The starting design is an 84-residue minibinder modelled against a bacterial phage tail protein.

Target sequence: MGLYNPPSVTVVETTSGTSTPTTVASSTTSGTILAANSSRRGATIWNDSTATLYLEFGATATTAAFTAKLSAGGYFEVPFRYTGVISGIWSAANGNALVRELT

Starting binder sequence: DKVPYELIRRLKQRFRLRSLMAFVRVSKEEITISLNLIAESDDLTLADLRDFFVSELRRRGRNATIELMKVSSQRFHIYIVIPQ

A model of the two together, with the target as the first chain:
Amino acid sequence: MGLYNPPSVTVVETTSGTSTPTTVASSTTSGTILAANSSRRGATIWNDSTATLYLEFGATATTAAFTAKLSAGGYFEVPFRYTGVISGIWSAANGNALVRELT
Amino acid sequence: DKVPYELIRRLKQRFRLRSLMAFVRVSKEEITISLNLIAESDDLTLADLRDFFVSELRRRGRNATIELMKVSSQRFHIYIVIPQ
């Protein structure tokens, strides 16, 4: 066999220099935990409440359809380069989500 | 497509990892793989990960862009885009 184009695999090394804190009050209706951000490299979320926090990668979280379920005091690390909206809903409104967005 | 699962399996076989979280998205245009990993020791390097992923993707005949970030001595984030 003659000519072929070998696969092109490009590697970029990156850093994150900024952590932006936010606090989101708990609610029993779906609300935004983190807005979409094309610059997001990562994020962490602490359920600083006595209730269960249901997180969804998308605009609307429900207690039946969610990406992650955090018990009281639970911790979640957002997947690297997921830049979309994250929504949340709690089983009771008695605390906050403590959020750090890395850029 | 089996490539994301095979990459993740081989990654776990090649390196001693304390944890690995993987998020795979498949569309008509591309496959994206987000990996948040923690190594068991502090001797894993970006070069080790680069060499691993470049080798695995080339063996499979796949073009790709790989973003690597060392978060700490044992924590790494990897984002892979495979066009299709």
């Amino acid at each position: 066999m003659g000519l072929y184009n070998p696969p092109s695999v490009t590697v970029v090394e990156t850093t994150s220099g900024t952590s932006t804190p936010t606090t989101v009050a708990s609610s029993t209706t779906s609300g935004t935990i983190l807005a979409a951000n094309s610059s997001r490299r990562g994020a962490t979320i602490w359920n600083d409440s006595t209730a269960t926090l249901y997180l969804e990668f998308g605009a609307t979280a429900t207690t039946a359809a969610f990406t992650a379920k955090l018990s009281a005091g639970g911790y979640f690390e957002v997947p690297f380069r997921y830049t979309g909206v994250i929504s949340g809903i709690w089983s009771a409104a008695n605390g906050n989500a403590l959020v750090r967005e890395l850029t | 497509d089996k490539v994301p699962y095979e990459l993740i399996r081989r990654l776990k076989q090649r390196f001693r990892l304390r944890s690995l979280m993987a998020f795979v998205r498949v569309s008509k245009e591309e496959i994206t793989i987000s990996l948040n990993l923690i190594a068991e020791s502090d001797d894993l390097t970006l070069a080790d990960l680069r060499d691993f992923f470049v080798s695995e993707l080339r063996r499979r005949g796949r073009n790709a862009t790989i973003e690597l970030m060392k978060v700490s001595s044992q924590r790494f984030h990897i984002y892979i885009v495979i066009p299709q």

The binder's third strand lies alongside target residues S8 to T14, joined by backbone hydrogen bonds from binder A64, I66 and L68. Its second helix covers target V9, V11 and E13. The face of its sheet meets a second target stretch, E77 to R81, where binder S34 and N36 hydrogen-bond to the backbone. Salt bridges link binder E67 to target R41 and R81, and binder R75 to target E77.

All structures and outcomes here are computed predictions, not measurements. Every mutation is in the binder, and each design is made from and compared with the running best, initially the starting design.

Problem: What happens with L68->M in strand 3 and Y79->F in strand 4?

Solution: The modelled interface improves greatly, and both mutations are carried forward. Binder M68 keeps leucine's contact with target V11 and its backbone bonds to target V12 and T14. Binder F79 rests on target F80 and R81, as tyrosine did. A more flexible chain or the loss of a hydroxyl may suit these largely nonpolar contacts, but neither mutation can be credited alone.

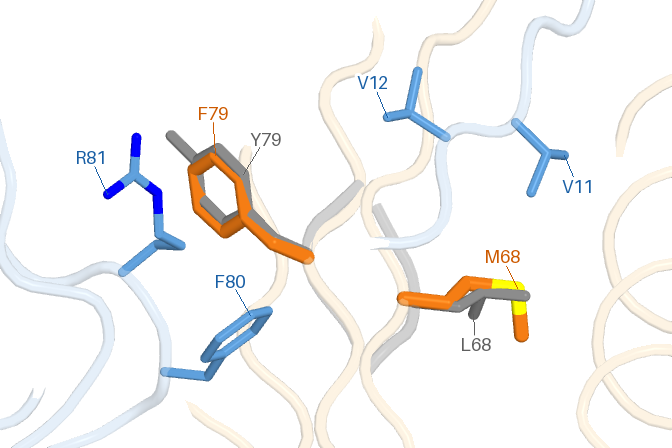
L68->M and Y79->F near target V11, V12, F80 and R81, with old side chains gray, new ones orange and target residues blue. In every panel, a dashed line is a polar contact in that particular model; only those that persist from model to model count as bonds in the text.

Problem: How does T65->Y, in strand 3, compare?

Solution: Computed binding is about the same, so the running best stays. Threonine only grazes target T10, whereas tyrosine lies across target T10 and V12. Binder E67, however, loses its hydrogen bond to target T14, which may offset the added contact.

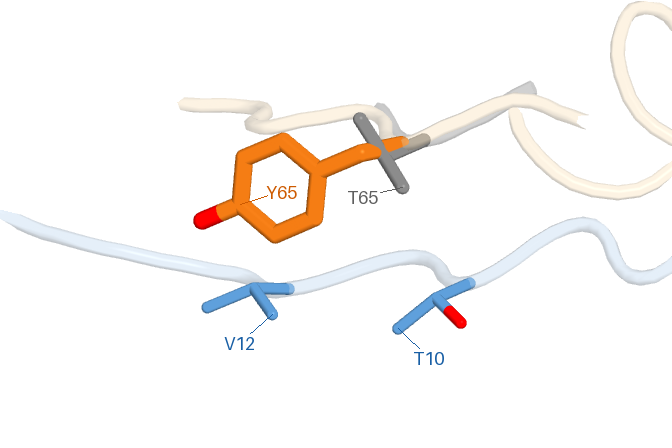
T65->Y beside target T10 and V12.

Problem: What follows from L57->V in helix 2 together with A64->Y in strand 3?

Solution: The design is predicted to bind far more weakly and is dropped. Binder L57 had touched target V9, and binder A64 had paired with the backbone of target S8 and T10. Now the binder cannot be placed reliably. A shorter helix side chain or a bulky ring at the start of the paired strand could each upset the fit.

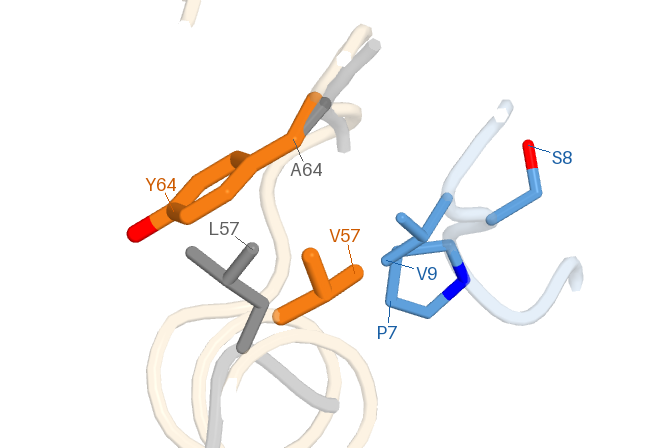
L57->V and A64->Y near target P7, S8 and V9.

Problem: What is the effect of M69->R in strand 3 with R75->L in strand 4?

Solution: The predicted effect is strongly negative, and the running best stands. Binder M69 had nestled against target T14, T15, S16 and F80, while binder R75 began with a salt bridge to target E77. No dependable binding arrangement emerges. Leucine cannot form that bridge, and the new arginine may be repelled by nearby target R41, though the two effects are not separated.

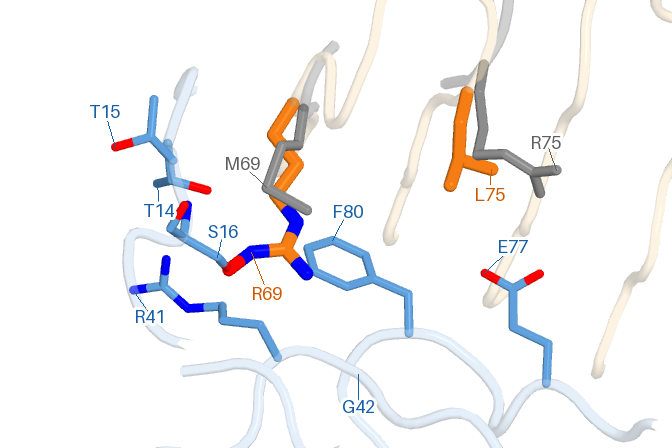
M69->R and R75->L among target T14, T15, S16, R41, E77 and F80.

Problem: How does the binder fare with F23->M in strand 1?

Solution: Computed binding goes down sharply, so phenylalanine stays. Its ring reaches target F57 and P79, but methionine keeps only P79. Binder S34 also loses contact with target P79, and binder E67 no longer leans on target R81. A broad, rigid ring probably fills this hydrophobic patch better than a slender chain.

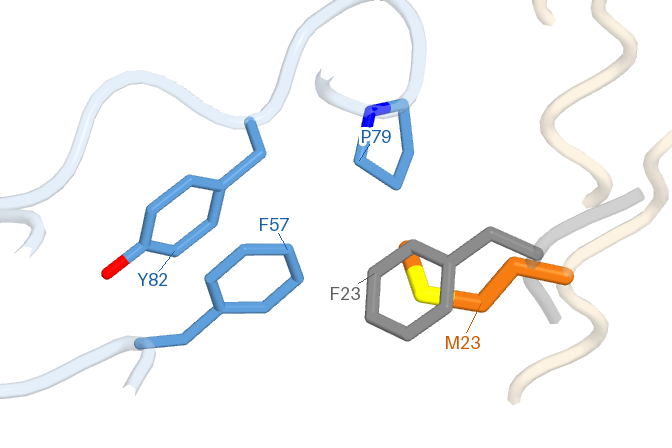
F23->M near target F57, P79 and Y82.

Problem: What do S34->W in strand 2 and H77->Y in strand 4 do together?

Solution: This is expected to be a much weaker binder, and it is set aside. Binder S34 had fitted against target P79 and F80 and hydrogen-bonded to the F80 backbone; tryptophan merely brushes F80. Binder Y77 keeps histidine's contacts with target E77 and F80. Binder M69 gains target R41, but binder F23 loses target F57. Crowding at position 34 is a plausible cause, although this pair cannot establish it.

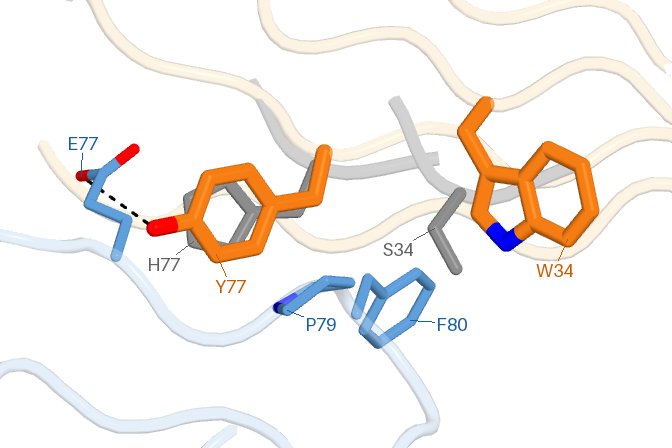
S34->W and H77->Y beside target E77, P79 and F80.

Problem: Where does R25->K, in strand 1, lead?

Solution: The modelled interface deteriorates greatly, and arginine is kept. It only skims target R81 and Y82, and lysine makes no lasting contact. Binder S34 loses target P79 while binder M69 gains target R41. The charge is unchanged, and these small shifts do not readily explain so large a drop.

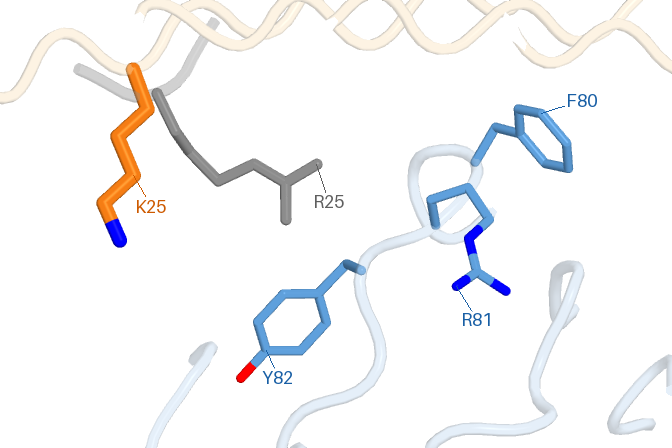
R25->K near target F80, R81 and Y82.

Problem: What comes of L11->F in helix 1?

Solution: The design is predicted to bind more tightly and becomes the running best. Neither side chain has a persistent contact with the target, so the contacts offer no explanation. The larger ring may help support the binder's own fold.

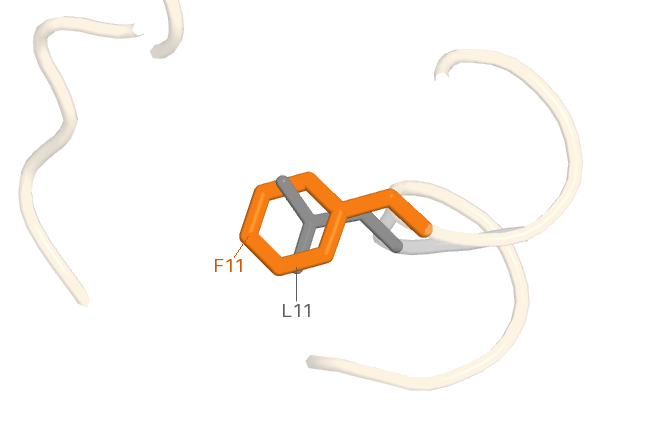
L11->F, with no target residue close enough to be drawn.

Problem: What happens when R58->V in helix 2 accompanies M68->D in strand 3?

Solution: Computed binding falls steeply, and neither mutation is kept. Binder V58 settles against target P7, where arginine had only light contact with target P7 and V9. Binder D68 retains the backbone pairing but loses methionine's contact with target V11. Binder A64 gains target V9, and binder S34 loses target F80. A short, charged side chain seems poorly suited to covering valine, though position 58 may contribute.

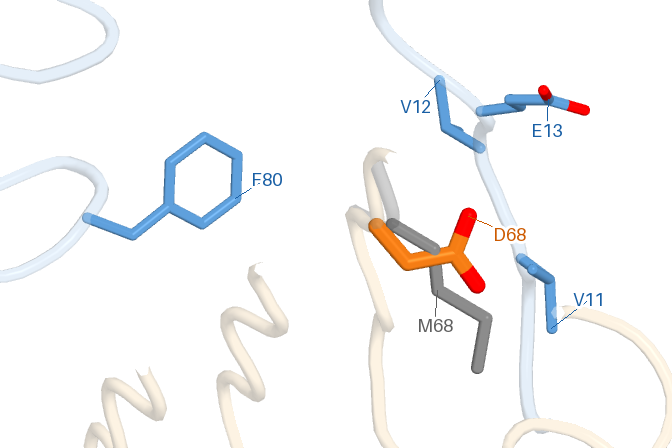
M68->D near target V11, V12, E13 and F80.

Problem: How does N63->Y, in a loop, combine with F79->E in strand 4?

Solution: The predicted effect is heavily negative, leaving the running best in place. Binder N63 had hydrogen-bonded to the backbone of target S8, and binder F79 had lain against target F80 and R81. The model now finds no convincing placement. Losing either the asparagine's amide or the phenylalanine's nonpolar surface could be responsible.

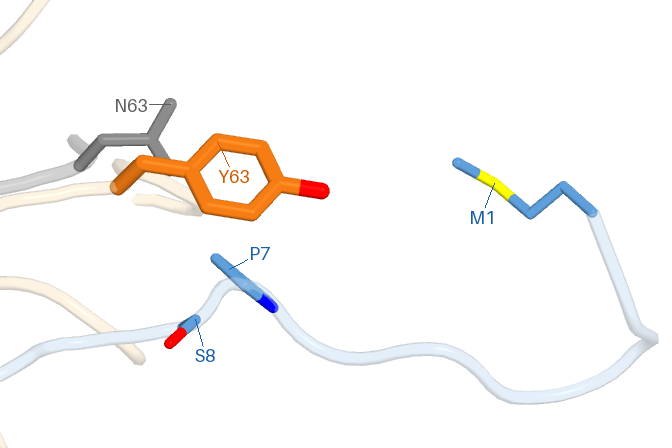
N63->Y near target M1, P7 and S8.

Problem: What results from M21->L in strand 1 and M68->F in strand 3?

Solution: A far weaker binder is expected, so both methionines stay. Binder M21 had contacted target P79, whereas leucine just grazes target E77. Binder F68 keeps target V11 and the backbone pairing, but binder I66 loses V11, perhaps displaced by the ring. Binder S34 also loses target F80, and binder N36 its hydrogen bond to target E77. New contacts from binder E67 to target V12 and binder M69 to target R41 evidently do not compensate.

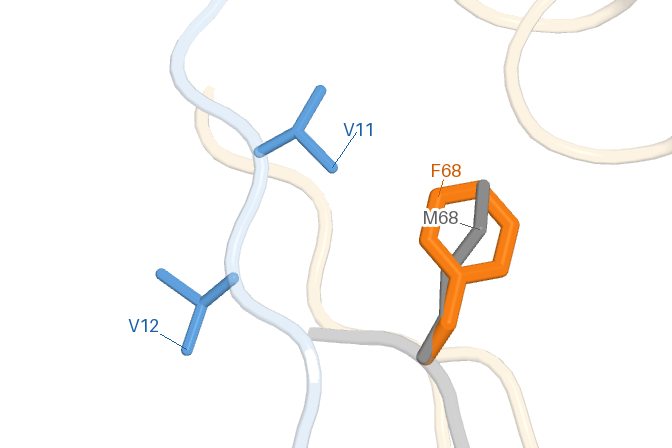
M68->F beside target V11 and V12.

Problem: What does R25->F do in strand 1?

Solution: The design is predicted to bind much more weakly and is discarded. In this comparison, neither arginine nor phenylalanine holds a contact with the target, yet binder S34 loses target F80. Lysine also disturbed S34, so arginine may help organize this part of the sheet indirectly.

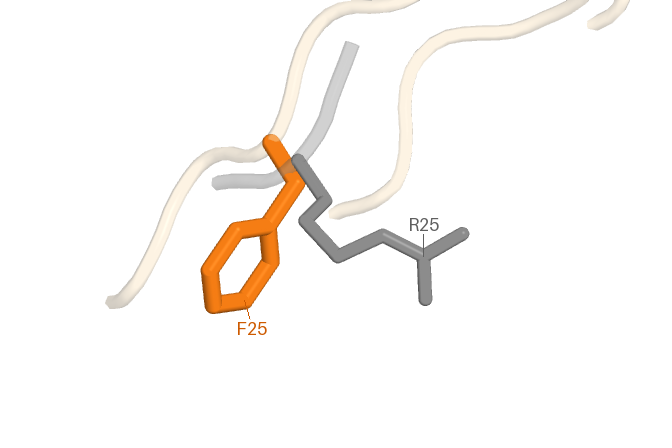
R25->F, with no target residue near enough to be shown.

Problem: How does K2->S, in helix 1, turn out?

Solution: The modelled interface scores as essentially unchanged, and the running best keeps lysine. Neither residue engages the target, which is consistent with a tolerant position at the tip of the chain.

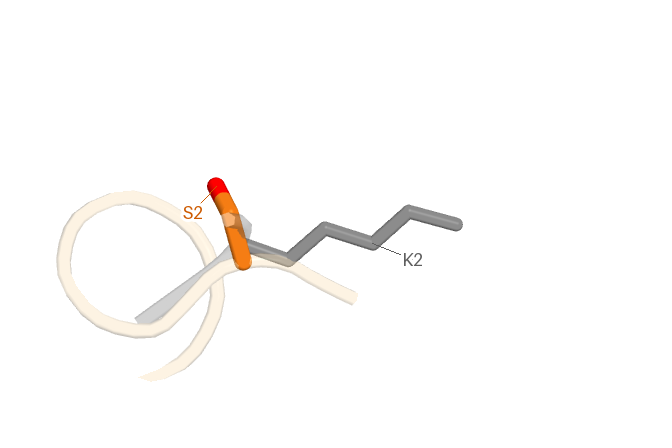
K2->S, with no target residue within drawing range.

Problem: What is the outcome of F23->R in strand 1 with R58->V in helix 2?

Solution: Computed binding drops a long way, and the pair is rejected. Binder F23 had covered target F57 and P79, and binder R58 had been at the fringe of target P7 and V9. The binder's position is now uncertain. Trading the ring for a charge plausibly hurts, given the result with F23->M, but R58->V is not tested alone.

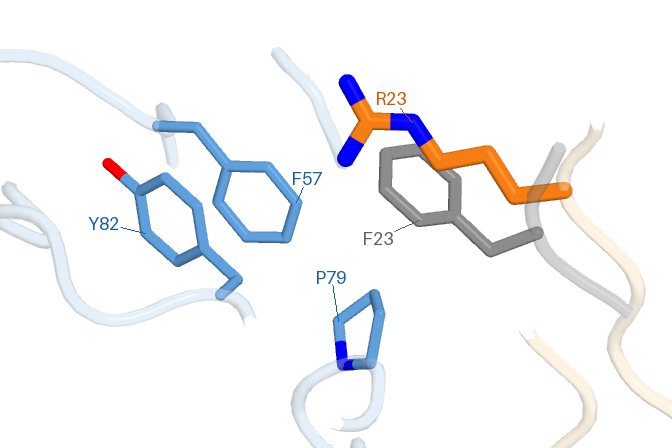
F23->R near target F57, P79 and Y82.

Problem: What happens with H77->N in strand 4?

Solution: The modelled interface improves, making this the running best. Binder N77 keeps histidine's contact with target F80 but gives up its hydrogen bond to target E77, and binder M69 gains target R41. The smaller side chain may ease the fit around target F80. The R41 contact also appears in designs predicted to be weaker, so it is unlikely to be the whole reason.

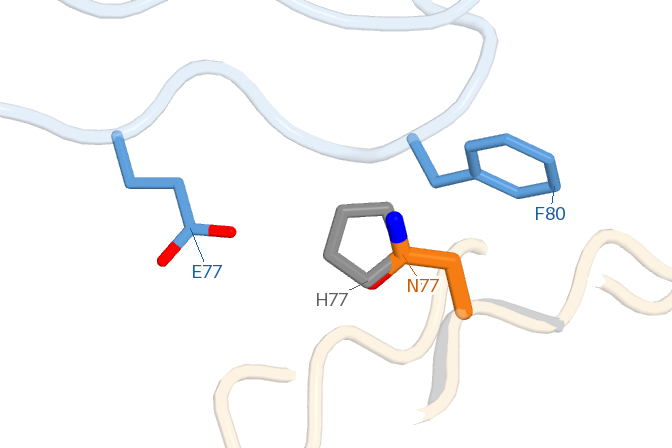
H77->N beside target E77 and F80.

Problem: How does I66->L, in strand 3, affect the design?

Solution: The predicted effect is negative, so isoleucine remains. Leucine preserves the backbone bonds to target T10 and V12 and the contact with target V11, but loses target V9. Binder M69 also loses target R41. Isoleucine branches next to the backbone, a shape that favors strands and probably helps it span both valines.

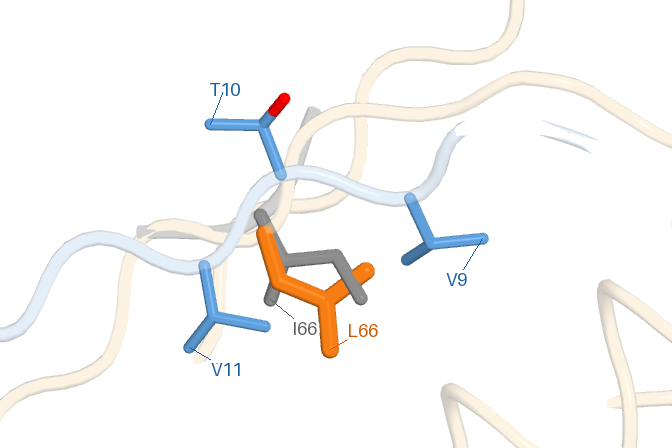
I66->L beside target V9, T10 and V11.

Problem: What does S34->W do by itself in strand 2?

Solution: The design is expected to be a far weaker binder and is not kept. Serine had sat against target P79 and F80 and bonded to the F80 backbone; with tryptophan, no trustworthy complex is predicted. This mutation is thus enough for a large predicted loss without H77->Y, probably because the site has room only for a small side chain.

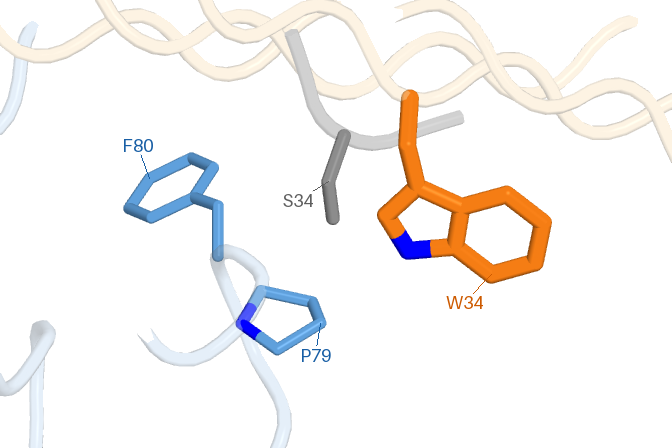
S34->W beside target P79 and F80.

Problem: What follows from M68->R in strand 3 and F79->V in strand 4?

Solution: The modelled interface deteriorates severely, and the running best holds. Binder M68 had covered target V11, and binder F79 had met target F80 and R81. The new design finds no well-defined seat on the target. Arginine brings charge to a nonpolar contact and valine has less reach than a ring, so either could be at fault.

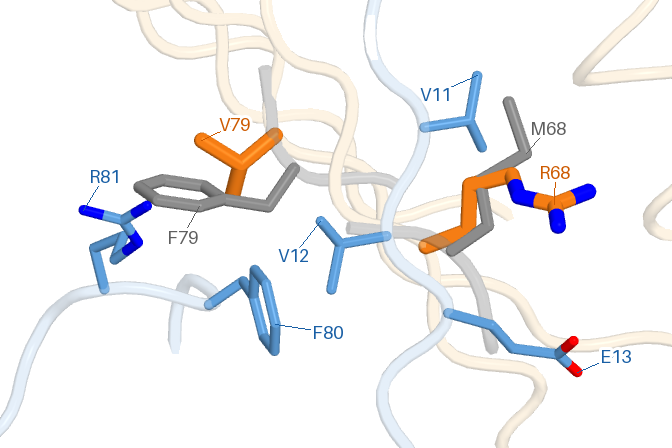
M68->R and F79->V near target V11, V12, E13, F80 and R81.

Problem: How does the binder respond to R58->Y in helix 2 and I78->V in strand 4?

Solution: Computed binding hardly moves, and neither mutation is carried forward. Binder Y58 makes fuller contact with target P7 and V9 than arginine did, while binder position 78 stays at the margin of target F80. The added contact may be worth little, or the shorter valine may cancel it.

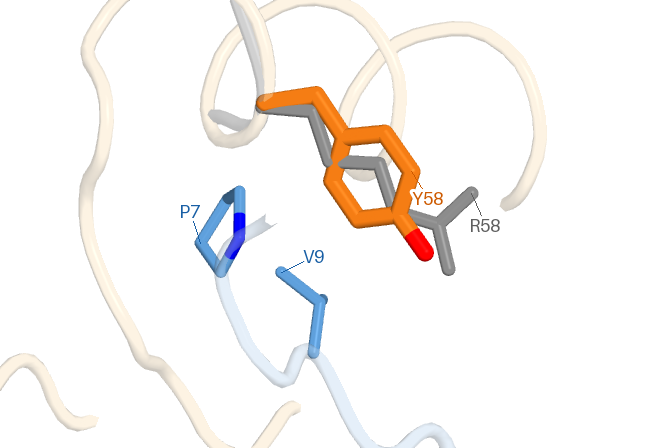
R58->Y beside target P7 and V9.

The overall best design carries L11->F, L68->M, H77->N and Y79->F. It is predicted to bind far more tightly than the starting design, with a confidently modelled interface.

Final binder sequence: DKVPYELIRRFKQRFRLRSLMAFVRVSKEEITISLNLIAESDDLTLADLRDFFVSELRRRGRNATIEMMKVSSQRFNIFIVIPQ

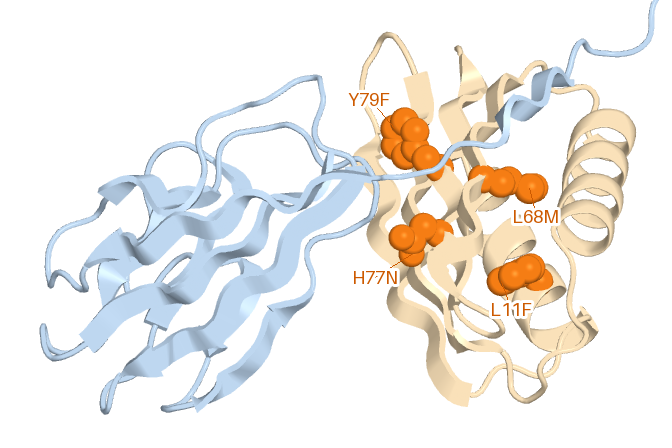
The final complex, with the target pale blue, the binder pale orange and side chains that differ from the start as orange spheres.

For this target, the predictions favor a binder strand that pairs with target S8 to T14 through binder positions 64, 66 and 68, with nonpolar side chains covering target V9 and V11. Isoleucine is preferred to leucine at binder 66. Methionine fits at 68, where designs carrying a charge or a ring fare poorly, though always alongside another mutation.

Around target F57, P79 and F80, the predictions favor phenylalanine at binder 23, a small hydrogen-bonding serine at 34 and a compact asparagine at 77. The best design also keeps binder N36 bonded to the target backbone, binder M69 and F79 against target F80, and binder E67 bridging target R41 and R81. Binder F11 and R25 are favored despite little or no direct contact. The models argue against bulk at binder 34 and against replacing the ring at 23, and extra contact at 58 or 65 brings no clear predicted gain.